The target is a DUF6285 domain-containing protein from Actinomycetes, and the sequence here may be just one domain of it. The binding site is mostly helical, with valines, leucines and other nonpolar side chains lying among several arginines and a lysine.

Target sequence: MSQTPHDVPSAIDLLAAVEEFLTESMLPAADDDLRFYVRVSANVLAVVRRELTLGPELARHHDRDLELIGCADETELAQRLRSGSLDYRNPLVRDVITRTVRAKLAVARPSLLTDTP

Starting minibinder, 74 residues: MSRREKIEKILLDIIDEKYENAKAILGNDEALEKLYKKTKKLFKKEKELPFKYIIVYQFFALVDALILKRLLKD

Computed backbone of the complex, before any changes:
């Protein structure tokens, strides 16, 4: 809900506009070699737009989840999973990891979430 | 070492770190091993530095998807 003091159109609006240009104008006009890079570029802009839209709330939830299992950050979580001082089969830890990867996928590749209930 | 070479080394180290962290959950998962080898191959072949970043980003997403699949199955 909080907004930065920016002029319109917003950064999110500018990203959406360039995404549309790439997918609607450049992609159909691109030759085969260029088409891949145009598609990937449009996808990256969509990722950044989702990060700006979803990121703050997902980060707050993630911070609370890390506190729930006694980790200061993801680096500590990773280290403790590798050492075995946290066990991913522990229900609380498993739930935190599950929510973490779901949150990351919601930004990075949301289509992968529709394939996993 | 040039600036580009330093960046490429950092990105490769990041790929390796994600791979090792994923093994704490996935173990010697065949899909993870194939994904890791393919990612390293694509990274070496890609000429454009911005798309090397994108290859790393996609690796992370695909590894996270493997982890999610494992956790939901168990």
């Amino acid at each position: 809900m909080s907004q930065t003091p920016h002029d319109v159109p917003s950064a999110i609006d500018l990203l959406a506009a360039v995404e549309e240009f790439l997918t609607e104008s450049m992609l159909p006009a691109a030759d085969d070699d260029l088409r891949f890079y145009v598609r990937v570029s449009a996808n990256v802009l969509a990722v950044v737009r989702r990060e700006l839209t979803l990121g703050p709330e997902l980060a707050r939830h993630h911070d609370r989840d890390l506190e729930l299992i006694g980790c200061a950050d993801e680096t500590e979580l990773a280290q403790r999973l590798r050492s075995g001082s946290l066990d991913y089969r522990n229900p609380l830890v498993r739930d935190v990891i599950t929510r973490t990867v779901r949150a990351k996928l919601a930004v990075a590749r949301p289509s992968l979430l529709t394939d996993t209930p | 070492m040039s600036r580009r070479e330093k960046i490429e080394k950092i990105l490769l180290d990041i790929i390796d770190e994600k791979y090792e962290n994923a093994k704490a959950i996935l173990g010697n998962d065949e899909a993870l091993e194939k994904l890791y080898k393919k990612t390293k191959k694509l990274f070496k072949k890609e000429k454009e530095l911005p798309f090397k970043y994108i290859i790393v980003y996609q690796f992370f997403a695909l590894v996270d998807a493997l982890i999610l699949k494992r956790l939901l199955k168990d």

Every structure and binding verdict here comes from computation rather than experiment. Each trial changes the best design so far, called the parent, and is compared with it.

## Trial 1: Position 46

If glutamate 46 to leucine is engineered into this binder, the target is predicted to find it a looser partner. Neither side chain at this loop position touches the target steadily, so the contacts don't explain the loss. The parent stays.

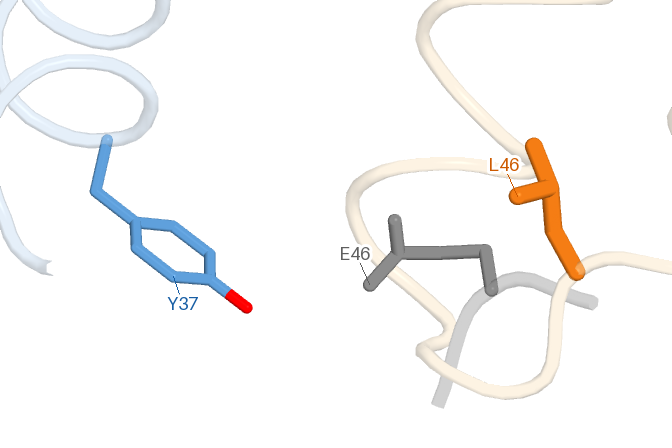
Glutamate 46 to leucine near the target's Tyr37, with the old side chain gray, the new one orange and target residues blue. Here and below, any dashes link polar atoms that lie close in one sampled model; the text follows the consensus of the predictions, so the two can differ.

## Trial 2: Position 54

Here's the takeaway for isoleucine 54 to leucine: predicted binding holds steady. Both isomers pack from the binder's third helix against the target's Val40 and Val44, so this greasy patch seems to accept either shape. The parent keeps isoleucine.

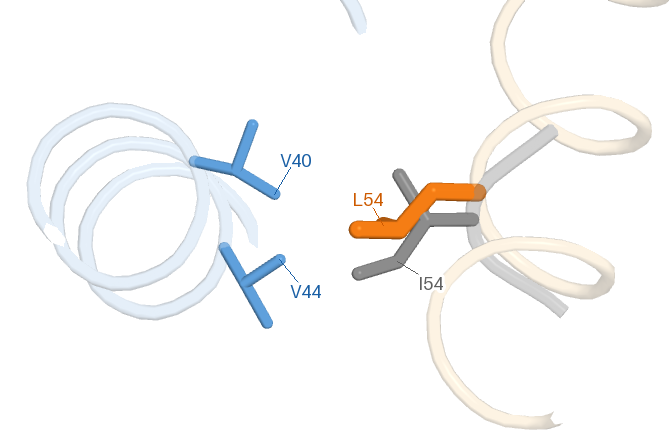
Isoleucine 54 to leucine, with the target's Val40 and Val44.

## Trial 3: Position 68

Following leucine 68 to lysine, this binder is expected to bind far less tightly. Leu68, in the third helix, rests on the target's Val101 and Arg102, while the variant has no reliable placement on the target. Lysine probably brings a charge into nonpolar packing, right beside a positive arginine. The change is dropped.

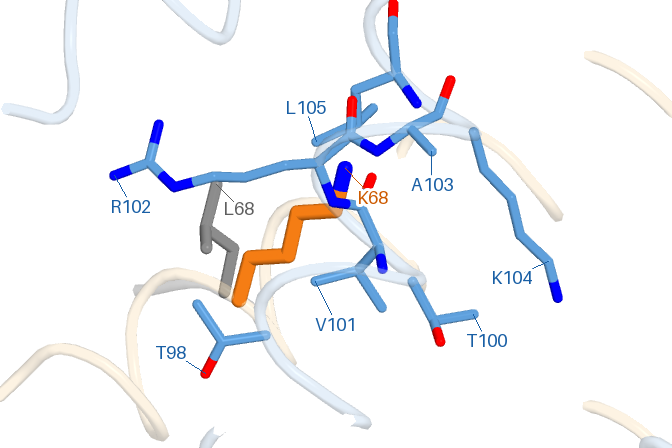
Leucine 68 to lysine, overlaid on the parent's pose, with target residues including Val101, Arg102 and Leu105.

## Trial 4: Position 68

With leucine 68 to asparagine, modelled affinity is far lower than the parent's. Again, no trustworthy binding arrangement emerges. Asparagine is neutral, so charge cannot explain both results; the likelier common cause is losing leucine's hydrophobic contact around the target's Val101. Leucine stays.

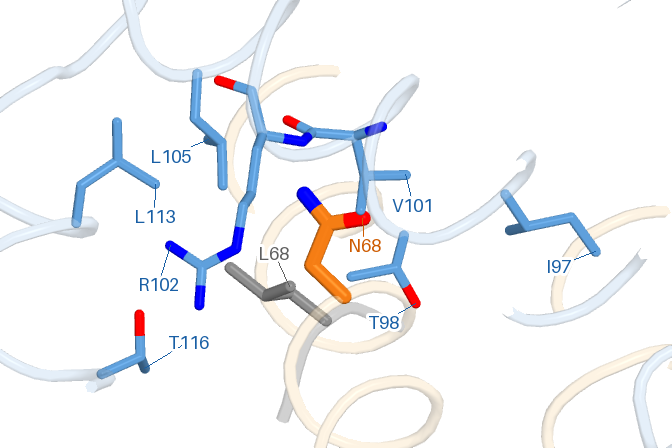
Leucine 68 to asparagine, overlaid on the parent's pose, with target residues including Thr98, Val101 and Arg102.

## Trial 5: Position 72

Consider leucine 72 to glutamate. Relative to the parent, predicted affinity is raised. Near the end of the third helix, Leu72 only grazes the target, including Arg94 and Arg102. Glutamate forms a salt bridge with Arg102, plausibly a better use of a position facing positive charge. This variant becomes the parent.

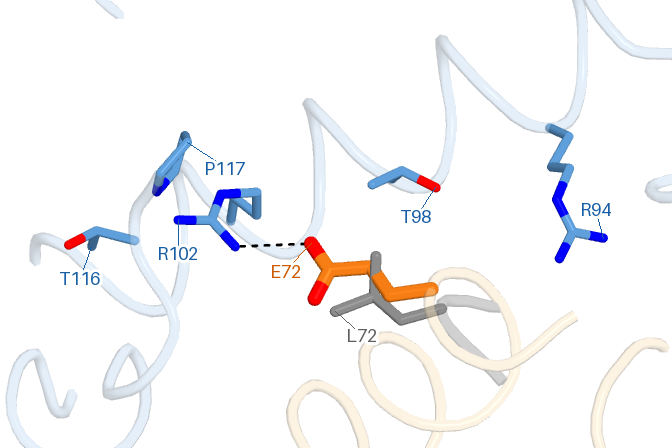
Leucine 72 to glutamate, with target residues including Arg94, Thr98 and Arg102.

## Trial 6: Positions 24, 62, 71 and 74

This trial combines alanine 24 to leucine, leucine 62 to lysine, leucine 71 to isoleucine and aspartate 74 to glutamate. Against the parent, it loses heavily on predicted affinity.

In the first helix, Leu24 trades the target's Leu81 for Ala78. Lys62 puts positive charge near the target's Arg109. Ile71 keeps a backbone hydrogen bond to the target's Arg94 but loses Tyr88 and Thr98, while Glu74 gains a backbone hydrogen bond to Arg94. Repulsion and lost packing could both contribute, but no change can be singled out, and none is kept.

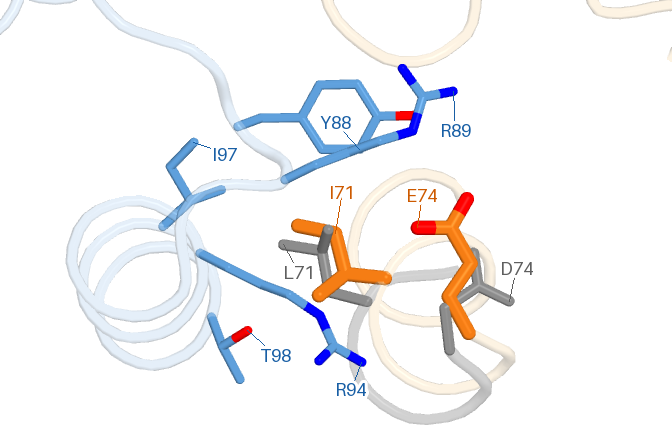
Leucine 71 to isoleucine and aspartate 74 to glutamate, with target residues including Tyr88, Arg94 and Ile97.

## Trial 7: Position 21

Put asparagine 21 to aspartate into the binder, and the target should, by prediction, find it an equally good partner. Asn21, in the first helix, touches the target's Ala78 and hydrogen-bonds to Arg82. Aspartate makes a salt bridge with Arg82 instead, and the binder's Glu17 adds a backbone hydrogen bond to it. Swapping one polar pairing for another may gain little, and the parent stands.

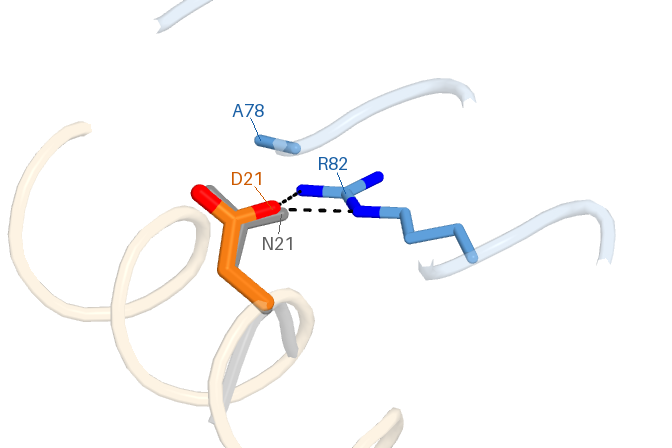
Asparagine 21 to aspartate, with the target's Ala78 and Arg82.

## Trial 8: Positions 5, 24, 31 and 53

Here's the takeaway for glutamate 5 to lysine, alanine 24 to valine, alanine 31 to glutamate and tyrosine 53 to lysine together: predicted binding improves.

Only position 24 touches the target steadily, with valine covering Leu81 and Arg82 as alanine did. Elsewhere, the binder's Ala61 and Ile67 lose their packing on the target's Arg109 and Val101. Valine may fill its space better, but the contacts don't establish which change helps. All four enter the new parent.

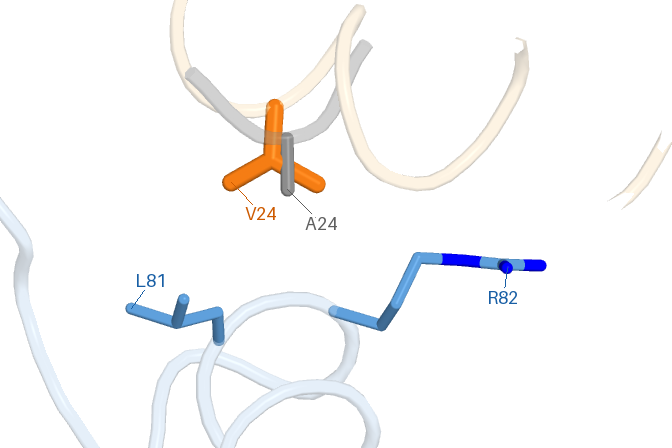
Alanine 24 to valine, with the target's Leu81 and Arg82.

## Trial 9: Positions 51, 57, 64 and 74

Following phenylalanine 51 to tyrosine, tyrosine 57 to methionine, aspartate 64 to lysine and aspartate 74 to glutamate, the binder is expected to bind less tightly.

Tyr51 preserves packing on the target's Tyr37 and Val40, but Met57 gives up the ring's contacts with Val47 and Ala108. Lys64 still lies on the target's Val101 and Leu105, and now touches the like-charged Lys104. Glu74 loses the backbone hydrogen bond this parent makes to the target's Arg94, and the binder's Glu46 loses its hydrogen bond to Tyr37. Any of these might matter, and the set is dropped.

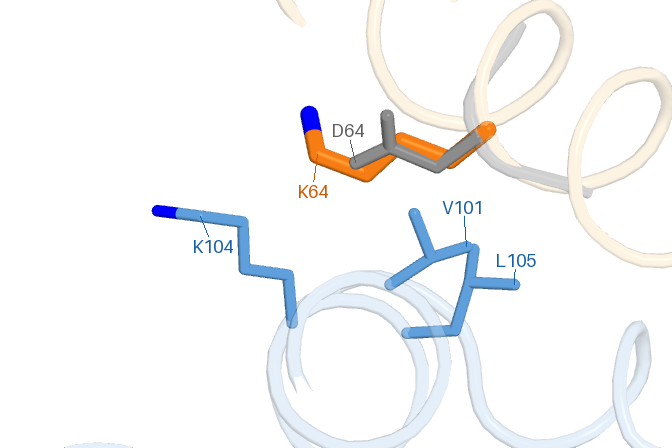
Aspartate 64 to lysine, with the target's Val101, Lys104 and Leu105.

## Trial 10: Position 20

With glutamate 20 to alanine, computed affinity is about the same as the parent's. Both residues merely brush the target's Arg82 from the first helix, suggesting that this negative charge contributes little. The parent is unchanged.

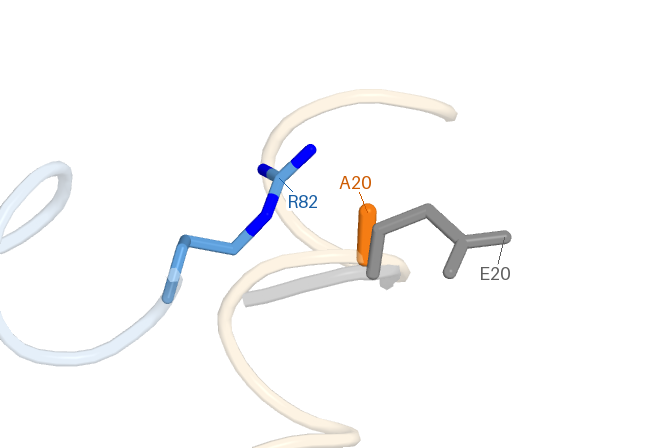
Glutamate 20 to alanine, with the target's Arg82.

## Trial 11: Positions 19, 62, 65 and 73

Consider tyrosine 19 to lysine, leucine 62 to glutamine, alanine 65 to glutamate and lysine 73 to glutamate. Predicted affinity is neither raised nor lowered appreciably. Positions 19 and 73 have no lasting target contact, and Gln62 only skims the target's Arg109. Glu65 keeps the target's Leu112 but loses Leu105, while the binder's Leu71 picks up Thr98. These shifts may be minor or may cancel. None carries forward.

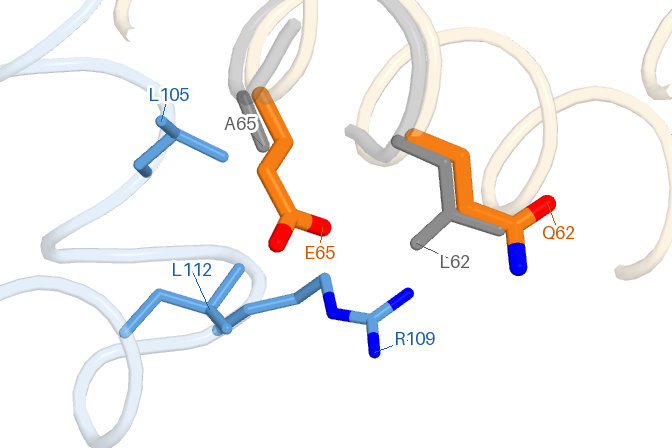
Alanine 65 to glutamate and leucine 62 to glutamine, with the target's Leu105, Arg109 and Leu112.

## Trial 12: Positions 20, 25, 62 and 65

The next variant carries glutamate 20 to glutamine, isoleucine 25 to valine, leucine 62 to alanine and alanine 65 to tyrosine. It roughly ties the parent on predicted affinity.

Gln20 stays marginal and Ala62 is out of contact. The shorter Val25 keeps the target's Tyr88 but loses Ile97, and the binder's Ala61 and Ile67 regain their packing. Tyr65 meets the target's Leu105 and Leu112 just as alanine does, suggesting room to spare. The parent stays.

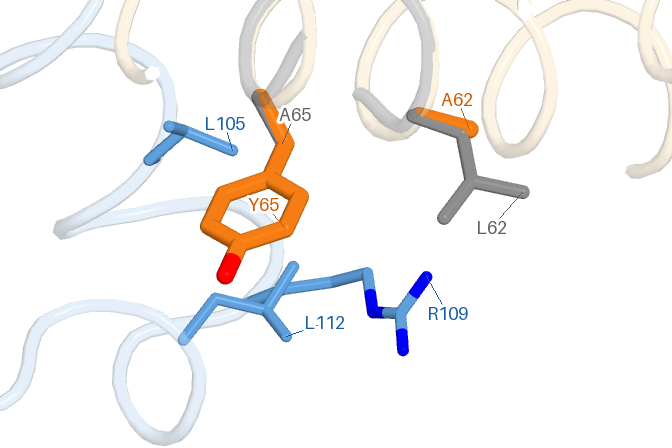
Alanine 65 to tyrosine and leucine 62 to alanine, with the target's Leu105, Arg109 and Leu112.

## Trial 13: Position 57

If tyrosine 57 to phenylalanine is introduced, the target is predicted to find an essentially unchanged partner. Either ring packs from the third helix onto the target's Val47 and Ala108, so the hydroxyl appears dispensable. Tyrosine is retained.

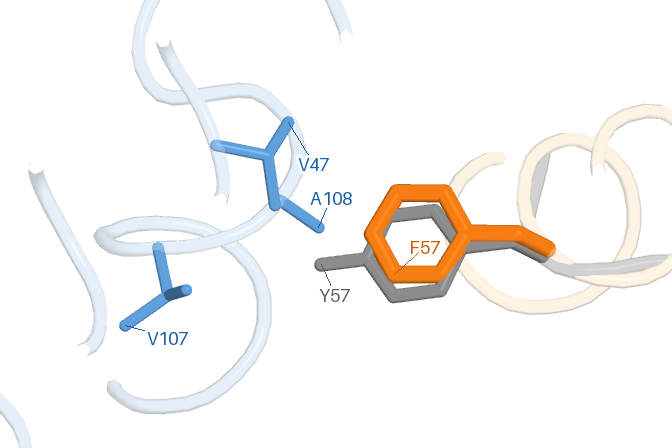
Tyrosine 57 to phenylalanine, with the target's Val47, Val107 and Ala108.

## Trial 14: Position 71

Here's the takeaway for leucine 71 to arginine: predicted binding deteriorates. Leu71 packs on the target's Tyr88 and Ile97 and makes a backbone hydrogen bond to Arg94. Arginine gives these up and lies against the like-charged Arg94, while the binder's Leu68 loses touch with the target's Leu105. Lost hydrophobic packing and repulsion are both plausible costs. Leucine stays.

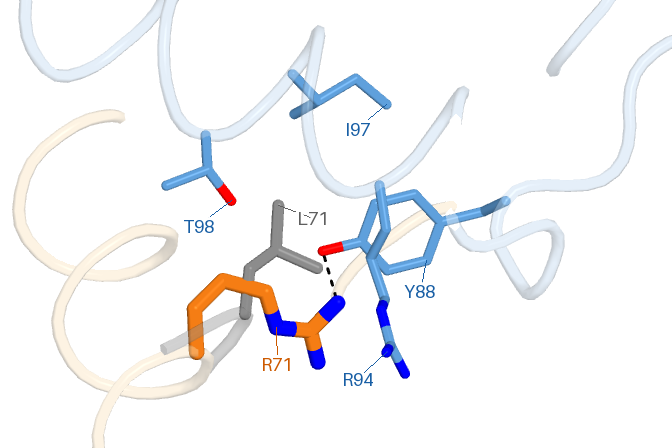
Leucine 71 to arginine, with the target's Tyr88, Arg94, Ile97 and Thr98.

## Trial 15: Position 20

Following glutamate 20 to phenylalanine, the binder is expected to bind about as tightly as the parent. Even this large ring hardly reaches the target's Arg82. Elsewhere, the binder's Leu71 gains the target's Thr98 and Asp74 forms a salt bridge with Arg94, without evident benefit. The change is not kept.

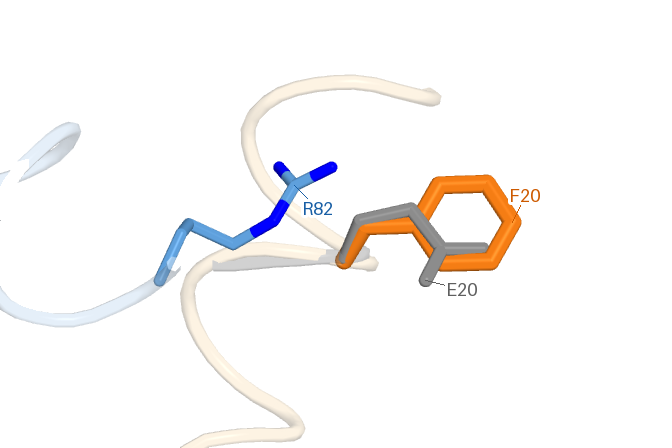
Glutamate 20 to phenylalanine, with the target's Arg82.

## Trial 16: Position 64

With aspartate 64 to glutamate, modelled affinity is much the same as the parent's. The longer third-helix side chain keeps the target's Val101 and Leu105 and adds a salt bridge with Lys104. The energy needed to strip water from both charges may offset their attraction. Aspartate remains.

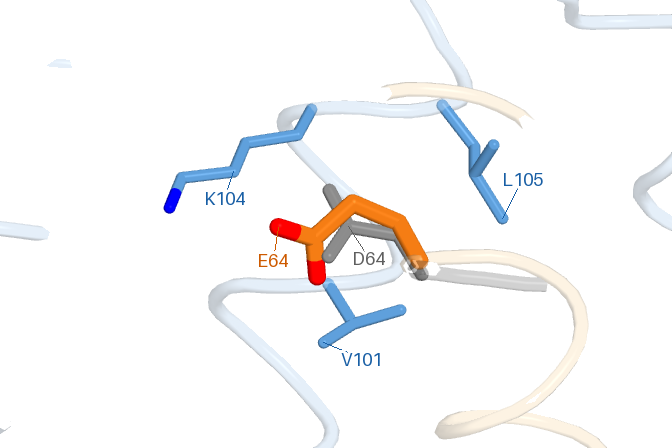
Aspartate 64 to glutamate, with the target's Val101, Lys104 and Leu105.

## Trial 17: Position 67

Consider isoleucine 67 to valine. Predicted affinity is neither raised nor lowered to any real degree. Both side chains make only glancing contact with the target's Ile97 and Val101, so removing one carbon probably costs little. The parent stands.

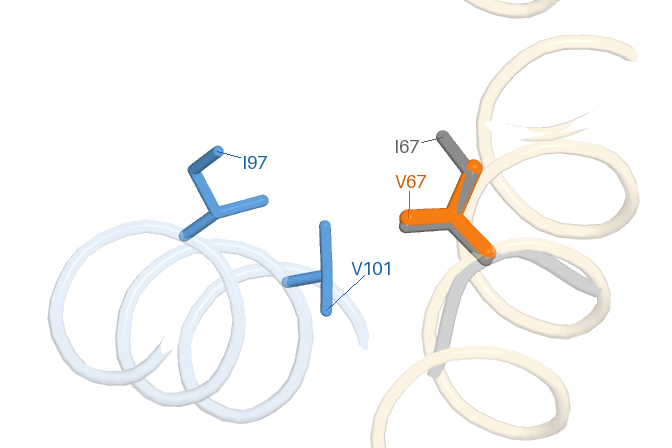
Isoleucine 67 to valine, with the target's Ile97 and Val101.

## The overall best

The best design comes from trial 8 and carries Lys5, Val24, Glu31, Lys53 and Glu72. Its predicted binding is far better than the starting design's, and its interface is modelled with confidence.

Final sequence: MSRRKKIEKILLDIIDEKYENAKVILGNDEELEKLYKKTKKLFKKEKELPFKKIIVYQFFALVDALILKRLEKD

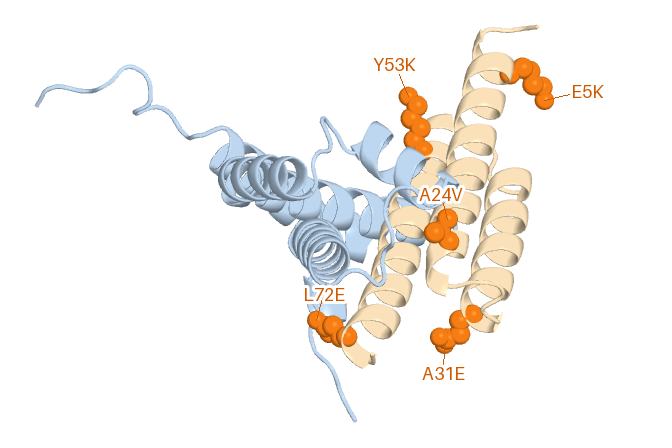
The final complex, with the target pale blue, the binder pale orange and side chains that differ from the start as orange spheres.

## What this target wants

The predictions favor a hydrophobic stripe along the binder's third helix. Leu68, on the target's Val101, Arg102 and Leu105, is the most sensitive position tested alone, and Leu71 on Tyr88 and Ile97 also matters. Isoleucine or leucine suits position 54, and either tyrosine or phenylalanine suits 57. The binder's Phe51 extends the stripe to the target's Tyr37 and Val40, while Val24 and Ile25 add packing from the first helix.

Among polar contacts, the predictions most clearly favor glutamate at 72, paired with the target's Arg102. New salt bridges from binder positions 21 and 64 bring no clear gain, and position 20 accepts very different side chains.

The models argue against polar replacements at 68, arginine at 71 and leucine at 46, where the final design's glutamate hydrogen-bonds to the target's Tyr37. Lysines at 62 and 64, near the target's own positive charges, also deserve caution, though each was tried only alongside other changes.